Biochemist: The target is the YfcL protein from Oceanospirillales: MNPYQQQADSLYNHLITMESGAEPEQLFLCSYLLGHISLASAEQGDTAEQFDQQVEHSLNDAFKVDKLSEQDISDIRSLWHTLTETHT

The starting nanobody, numbered sequentially along its chain, is: EVQVVESGGGLVQPGGSLRLSCAASGFTFSPSIIIMAWYRQAPGNQHERVAIILDGDRTSYPDSVKGRFTISRDNAKNTGYLQMNSLKSEDTAVYYCARFDVLRGERAIFFYWGQGTQVTVSS

Predicted starting complex, target first:
């Protein structure tokens, strides 16, 4: 399994673990990110960095059209940052 | 194609009540988890989430509406509701329904947003 797909699986499994026992707010944030990770997993890539960049691109596009609050966007970005830091 | 449509907005005096509905239709699947939320935006302001409901009908509200707003749903009718009581002029906004369908087995999540319904609280 190439590093692109390995990163996809790693981040997916990490988010599933975080959902265990999550408060309603945290569950929403995890679900939002899982949606974007799933979209990026369907794309082609070679490296873990390319996967992360694909997810970031997908999030940035979604933030332009979704009706999320500024706090929601900040929380999603913070969760994403935390996830990608633990894999570097 | 799945669609989400809000209704029940209108003009109300301070202290009044309104009940918003969020009807979803067009499903060709059965999601594992349904998350519903209500957002609002007043002119010149950012979007604010005012209610969320998820698994086990667990709910959360910001302090600005806690005790006054109640989210509920009837999954058999694919409809969510926002009961708004003790309305204030600060509650004047366009209210948007959001629905997130989680298909855990397919690793798929679908996000649906309504077009909004106007609520005006005016003395």

Everything said here about structures and binding comes from computational prediction, not measurement.

What does p.Asp55Asn do in the binder's CDR2?

Structural biologist: Asp55 only grazes target Leu27. Predicted binding is unchanged, so the starting sequence remains the template, the best design so far, on which substitutions are made. Asn55 has no stable contact with the target, suggesting that the charge here matters little.

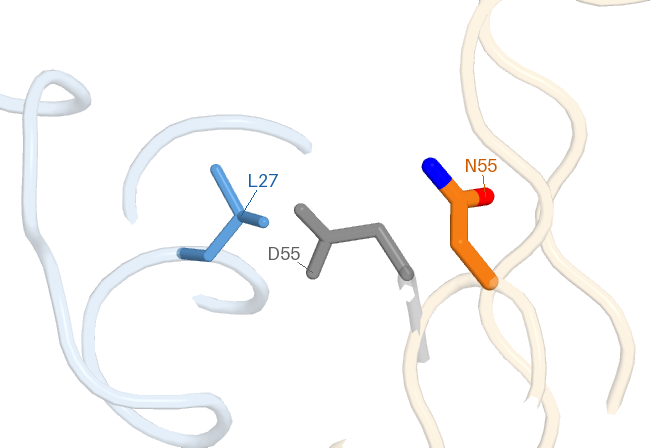
Close-up of p.Asp55Asn near target Leu27, with the old side chain gray, the new one orange and target residues blue. Only one of the repeated predictions is pictured each time, with dashes for its possible hydrogen bonds; only those that persist from model to model count as bonds in the text.

Biochemist: What about p.Asp55Arg + p.Arg58Gln + p.Arg107Phe?

Structural biologist: Asp55 brushes target Leu27, and Arg58, also in CDR2, hydrogen-bonds to the backbone of target Ala22. In CDR3, Arg107 forms a salt bridge with target Asp9, lies against target Tyr12 and makes a backbone hydrogen bond to target Ser38.

The design ranks level with the template, which stays. Arg55 pairs with target Glu19 and rests on Leu27, while Gln58 makes only glancing contact. Phe107 keeps the arginine's contacts except the salt bridge. Gains may offset losses, but the individual effects cannot be separated.

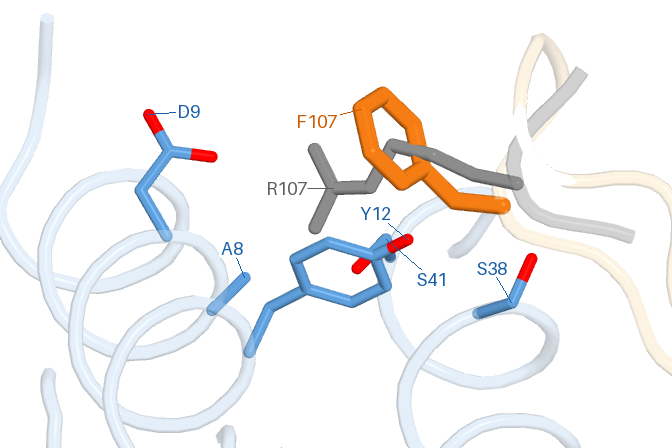
The p.Arg107Phe site, with target Asp9, Tyr12 and Ser38.

Biochemist: How does p.Leu54Asp + p.Ile109Ala + p.Phe111Ile fare?

Structural biologist: Leu54 in CDR2 touches target Pro24 and Leu27. In CDR3, Ile109 sits against target Leu34 and Gly35, and Phe111 against target Tyr32.

This design ranks far better and becomes the template. Asp54 still meets target Pro24, Ala109 just skims target Ser31 and Gly35, and Ile111 reaches both Phe28 and Tyr32 of the target. Binder Ile52 and Phe100 also gain contacts. Smaller side chains may let the loops settle closer to the target's helices, though no single substitution can take the credit.

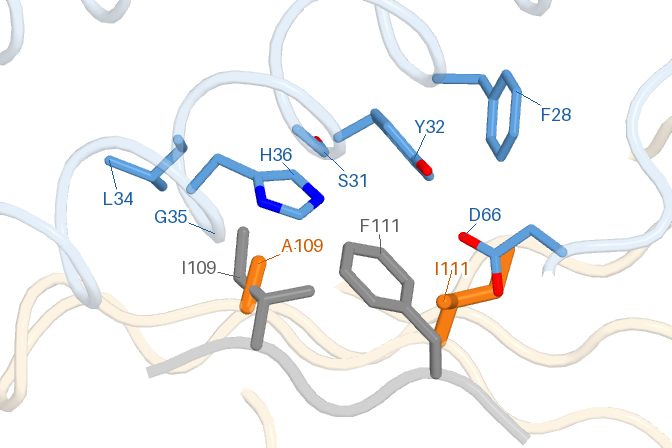
The p.Phe111Ile + p.Ile109Ala sites, with target Phe28, Ser31, Tyr32, Leu34 and Gly35.

Biochemist: And p.Arg107Asn on that template?

Structural biologist: Arg107 still engages target Asp9, Tyr12 and Ser38. The predicted effect is negative, so arginine stays. Asn107 hydrogen-bonds to target Tyr12 and keeps the backbone bond, but this short, neutral side chain probably cannot make up for the lost salt bridge.

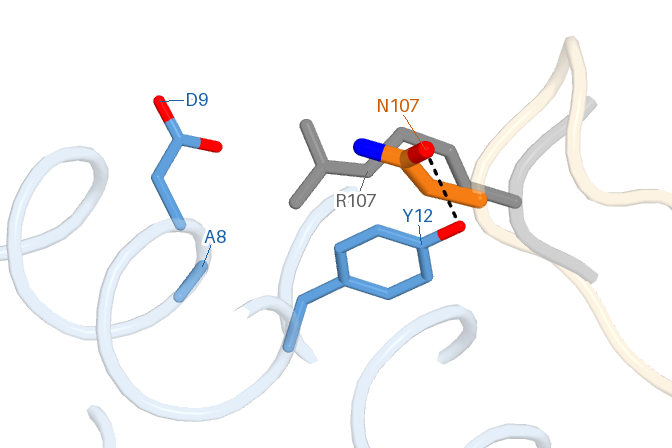
Target Ala8, Asp9 and Tyr12 around p.Arg107Asn.

Biochemist: What happens with p.Arg104His, also in CDR3?

Structural biologist: Arg104 leans on target Ile16 and pairs with target Glu19. The design ranks about the same and is not carried forward. His104 only brushes target Tyr12 and Glu19, so this arginine's salt bridge appears dispensable.

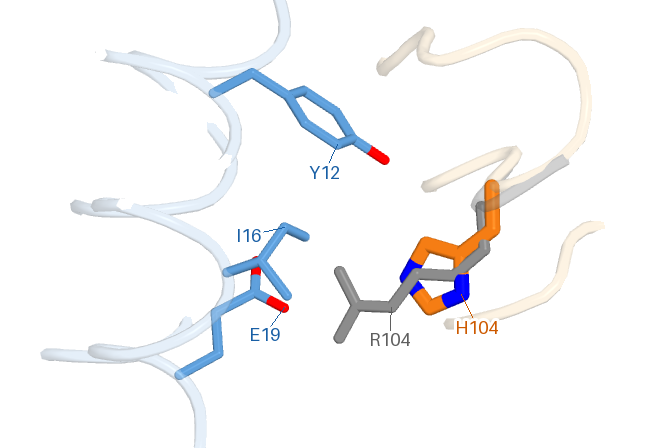
The p.Arg104His site, with target Tyr12, Ile16 and Glu19.

Biochemist: What does p.Arg107Lys do?

Structural biologist: It replaces the arginine that spans target Asp9, Tyr12 and Ser38. Predicted binding is reduced, and the template stands. Lys107 retains only the contact with target Tyr12, and binder Ile111 loses target Phe28. Positive charge alone seems insufficient, perhaps because lysine lacks arginine's reach and flat guanidinium group.

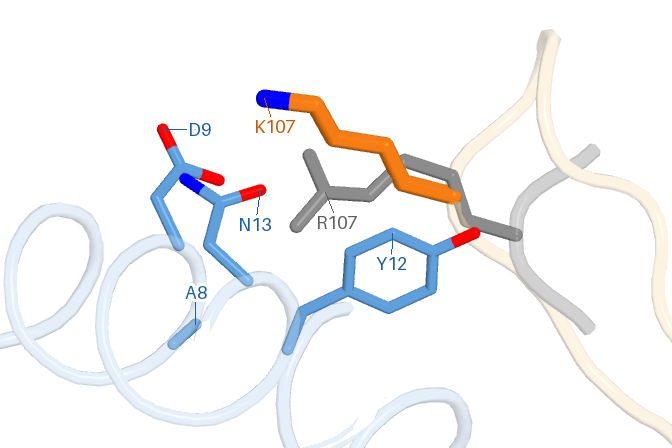
Target Asp9, Tyr12 and Asn13 around p.Arg107Lys.

Biochemist: And p.Arg58Gly?

Structural biologist: Arg58 bonds to the backbone of target Ala22 and rests on target Pro24. The predicted effect is neutral, leaving the template as it is. Gly58 hardly reaches that proline, which suggests the arginine's contacts contribute little.

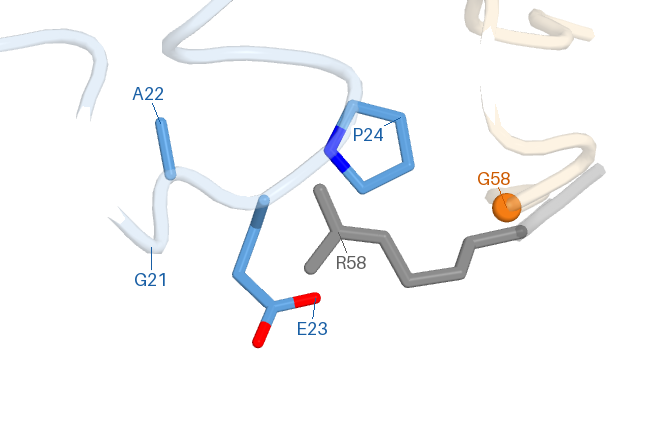
Close-up of p.Arg58Gly with target Ala22 and Pro24.

Biochemist: How about p.Ser60Arg in CDR2?

Structural biologist: Ser60 hydrogen-bonds to target Glu25. Predicted binding is unchanged, and serine is kept. Arg60 forms a salt bridge with target Glu23 and lies along target Pro24 and Glu25, while binder Ile52 loses its contact with the latter. The exchange may simply balance out.

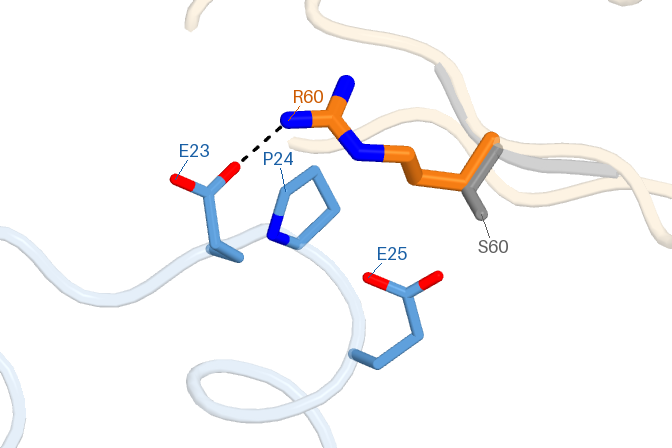
The p.Ser60Arg site, with target Glu23, Pro24 and Glu25.

Biochemist: What comes of p.Asp54Tyr?

Structural biologist: Asp54 sits against target Pro24. The design ranks worse, so aspartate stays. Tyr54 adds contact with target Phe28, but binder Ile52 loses target Pro24 and Glu25, and binder Arg58 loses its hydrogen bond. The bulky ring probably disturbs how the rest of CDR2 sits.

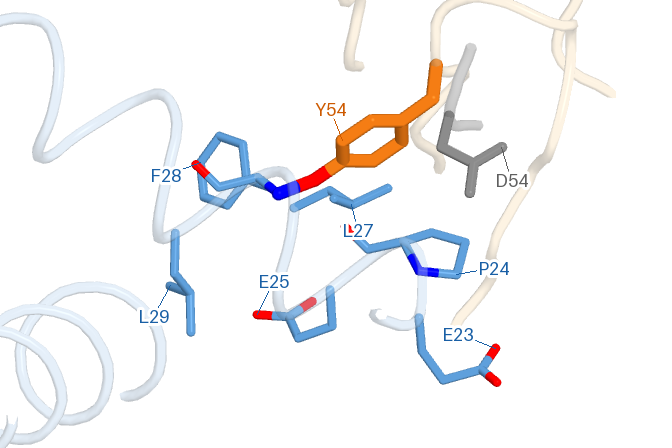
Target Pro24, Glu25, Leu27 and Phe28 around p.Asp54Tyr.

Biochemist: And p.Ile111Leu?

Structural biologist: Ile111 lies against the rings of target Phe28 and Tyr32. Predicted binding is improved, and this becomes the template. Leu111 touches the same residues, so the contacts do not explain the gain. Branching farther from the backbone may fit those rings more comfortably.

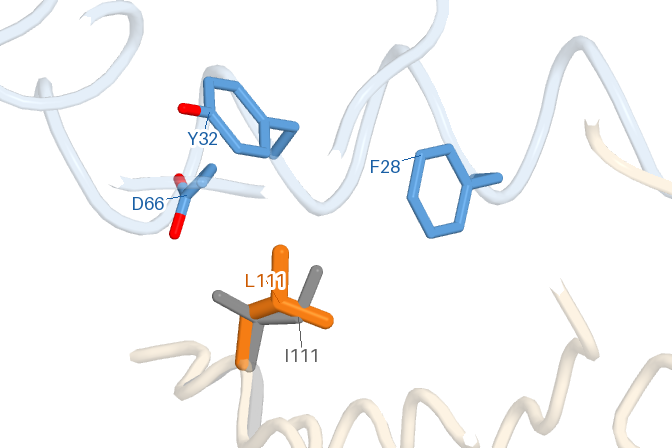
Close-up of p.Ile111Leu with target Phe28, Tyr32 and Asp66.

Biochemist: What about p.Ser60Tyr + p.Arg107Lys + p.Ala109Pro?

Structural biologist: Ser60 bonds to target Glu25, Arg107 holds target Asp9, Tyr12 and Ser38, and Ala109 skims target Ser31, Leu34 and Gly35. The predicted effect is negative, and the template is retained. All three new residues touch the target only lightly, and binder Arg104 loses its salt bridge. Lys107 plausibly contributes, since it also ranks worse alone, but the others' shares are unknown.

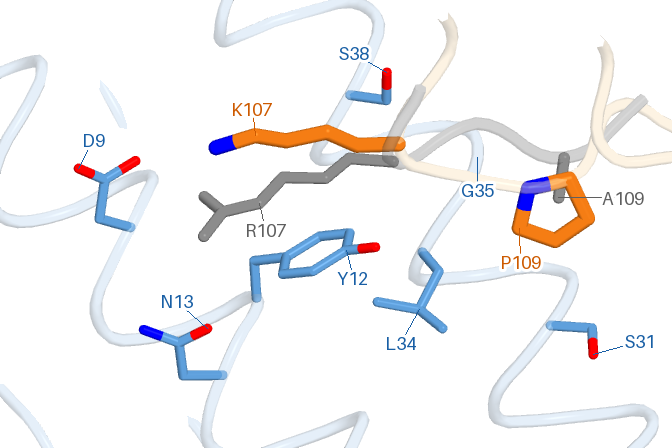
The p.Arg107Lys + p.Ala109Pro sites, with target Asp9, Tyr12, Leu34 and Gly35.

Biochemist: How does p.Arg58Tyr compare?

Structural biologist: Arg58 contacts target Ala22 and Pro24. The design ranks alongside the template without replacing it. Tyr58 keeps the proline contact and gives up the hydrogen bond, again apparently at little cost.

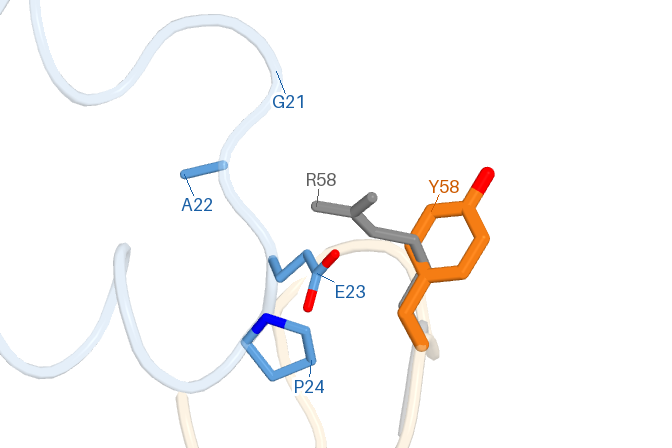
Target Ala22, Glu23 and Pro24 around p.Arg58Tyr.

Biochemist: What does p.Phe100Leu do in CDR3?

Structural biologist: Phe100 nestles against target Phe28, Ser31 and Tyr32. The predicted effect is positive, so Leu100 joins the template. It has the same partners, and binder Arg58 loses contact with target Pro24, so the contacts offer no clear cause. A smaller, more flexible hydrophobic side chain may fit better beside the target's rings.

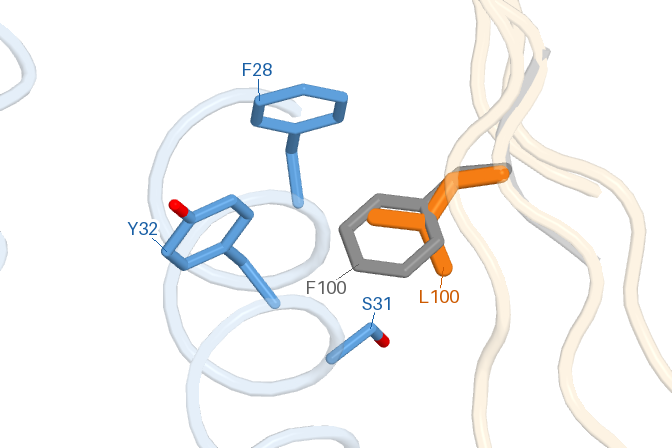
The p.Phe100Leu site, with target Phe28, Ser31 and Tyr32.

Biochemist: And p.Ser60Leu?

Structural biologist: Ser60 still hydrogen-bonds to target Glu25. Predicted binding is about the same, so serine remains. Leu60 only grazes that glutamate and binder Ile52 loses it, but the binder's framework Arg49 gains a salt bridge to it, which may compensate.

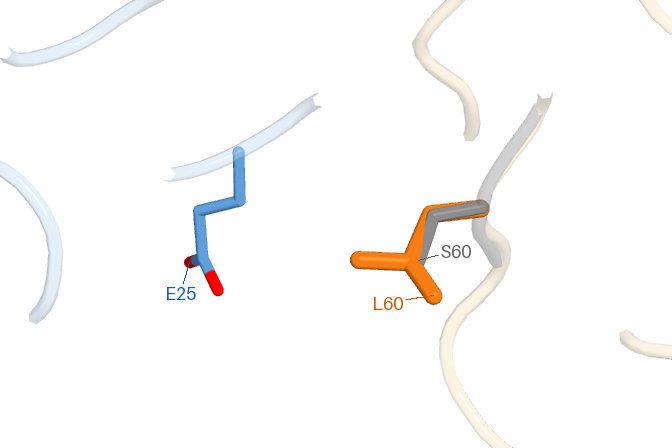
Close-up of p.Ser60Leu with target Glu25.

Biochemist: What happens with p.Arg58Leu?

Structural biologist: In this template, Arg58 has just its bond to the backbone of target Ala22. The predicted effect is neutral, and the template holds. Leu58 rests on target Pro24 instead. This position seems to accept very different side chains.

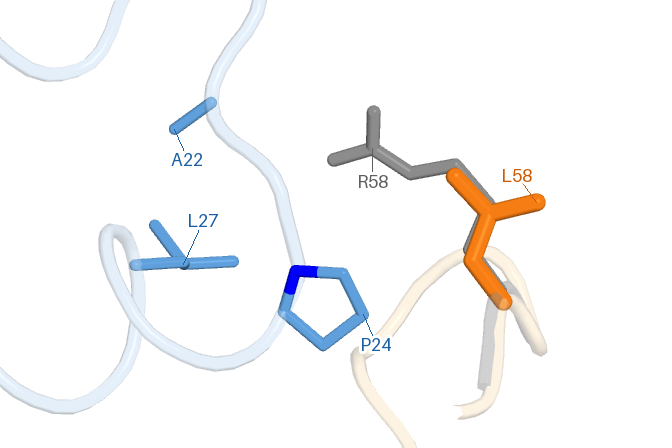
Target Ala22, Pro24 and Leu27 around p.Arg58Leu.

Biochemist: How does p.Asp54Tyr + p.Asp55Ser + p.Ala109Glu fare?

Structural biologist: Asp54 touches target Pro24 and Leu27, Asp55 has no consistent partner, and Ala109 skims target Ser31 and Gly35. The design ranks far worse and is set aside. No reliable binding arrangement is predicted, so new contacts cannot be described. Tyr54 is unfavorable alone in an earlier template, and Glu109 might force a charge into a tight space, but that is conjecture.

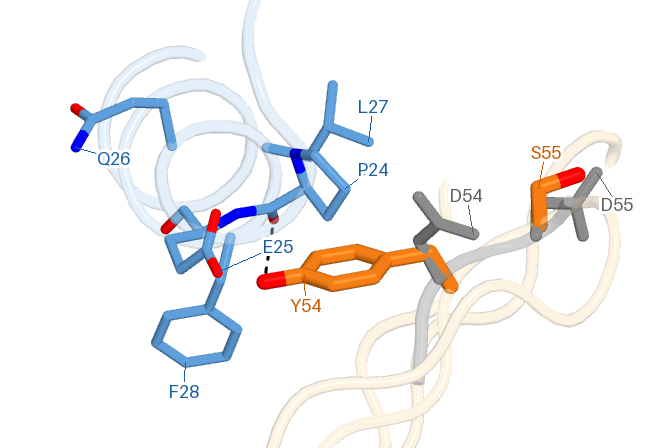
The p.Asp54Tyr + p.Asp55Ser sites, with target Pro24, Leu27 and Phe28.

Biochemist: And p.Arg58Leu + p.Leu100Trp + p.Arg107Val?

Structural biologist: Arg58 bonds to target Ala22, Leu100 meets target Phe28, Ser31 and Tyr32, and Arg107 engages target Asp9, Tyr12 and Ser38.

Predicted binding is greatly reduced, so the template stays. Leu58 rests on target Pro24, Trp100 keeps the leucine's partners, and Val107 loses only the salt bridge. Binder Leu111 also parts from target Phe28. Since Leu58 alone is neutral, the likely causes are crowding by tryptophan, the missing salt bridge, or both.

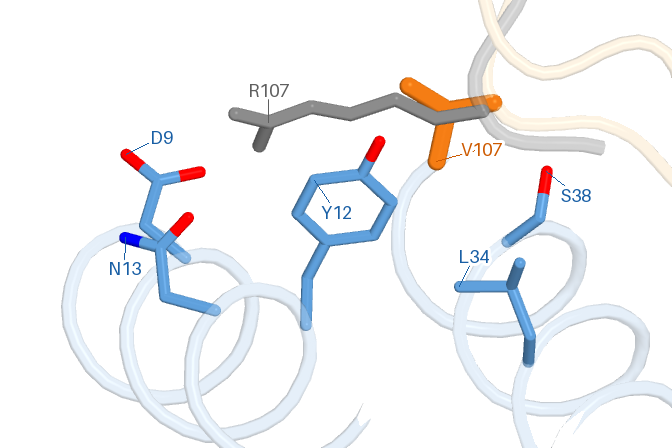
Close-up of p.Arg107Val with target Asp9, Tyr12 and Ser38.

Biochemist: What about p.Ile35Trp in CDR1?

Structural biologist: Ile35 sits against target Leu27 and Phe28. The design ranks worse, and isoleucine is kept. Trp35 retains only the phenylalanine contact, while binder Ile52 loses target Glu25. The indole is probably too large to lie as isoleucine does.

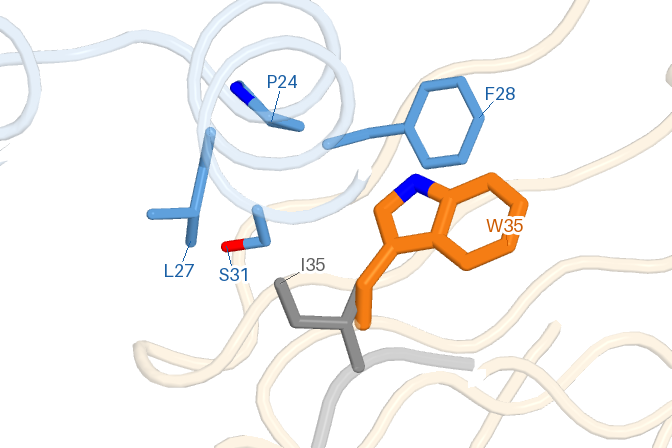
Target Pro24, Leu27, Phe28 and Ser31 around p.Ile35Trp.

Biochemist: What does p.Ala109Leu do?

Structural biologist: Ala109 lightly touches target Ser31 and Gly35. The predicted effect is negative, so alanine stays. Leu109 makes fuller contact with target Ser31, Leu34 and Gly35, so more contact need not mean a better fit. Its bulk may hinder the seating of CDR3 against this helix.

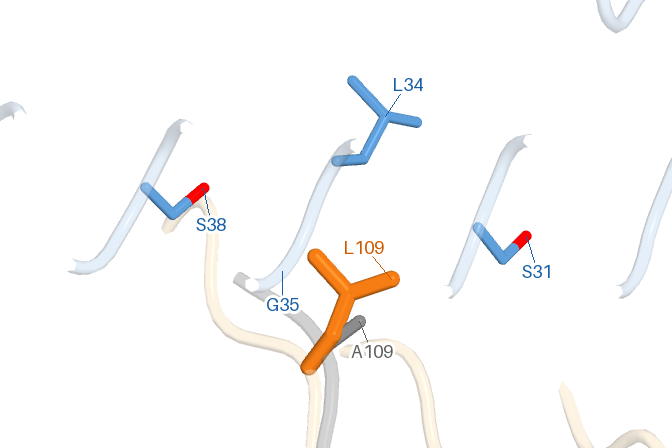
The p.Ala109Leu site, with target Ser31, Leu34, Gly35 and Ser38.

Biochemist: Which design ranks best overall?

Structural biologist: The one carrying p.Leu54Asp + p.Phe100Leu + p.Ile109Ala + p.Phe111Leu relative to the start. It ranks far better than the starting nanobody, and its interface is confidently predicted. Its sequence is: EVQVVESGGGLVQPGGSLRLSCAASGFTFSPSIIIMAWYRQAPGNQHERVAIIDDGDRTSYPDSVKGRFTISRDNAKNTGYLQMNSLKSEDTAVYYCARLDVLRGERAAFLYWGQGTQVTVSS

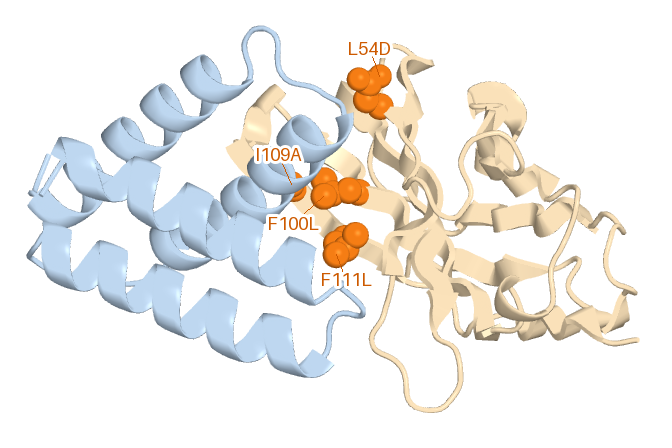
The whole final complex, with the target pale blue, the binder pale orange and side chains that differ from the start as orange spheres.

Biochemist: What does this target want from a binder?

Structural biologist: The predictions favor medium-sized aliphatic side chains around target Phe28: binder Ile35, Ile52, Leu100 and Leu111, with both leucines also meeting target Tyr32. They favor a small residue at binder position 109, facing target Gly35, and aspartate over tyrosine at 54. At binder position 107 they favor arginine, which reaches target Asp9 and Tyr12, although phenylalanine is tolerated in one combination.

The binder's framework supplies another patch. Tyr39 and Arg49 bond to target Asp72, Trp113 covers target Asp66 to Leu68, and His47 and Tyr96 touch target Lys67. These binder residues, like Ile52, are never varied, so their importance is inferred from contacts alone. Binder positions 55, 58, 60 and 104 look permissive, and added salt bridges at 55 or 60 bring no evident gain.

The predictions argue against large aromatics at binder positions 35 and 54, and probably 100, against leucine's bulk at 109, and against lysine or asparagine at 107. Overall, they favor a compact fit against the target's helices over extra contacts from larger side chains.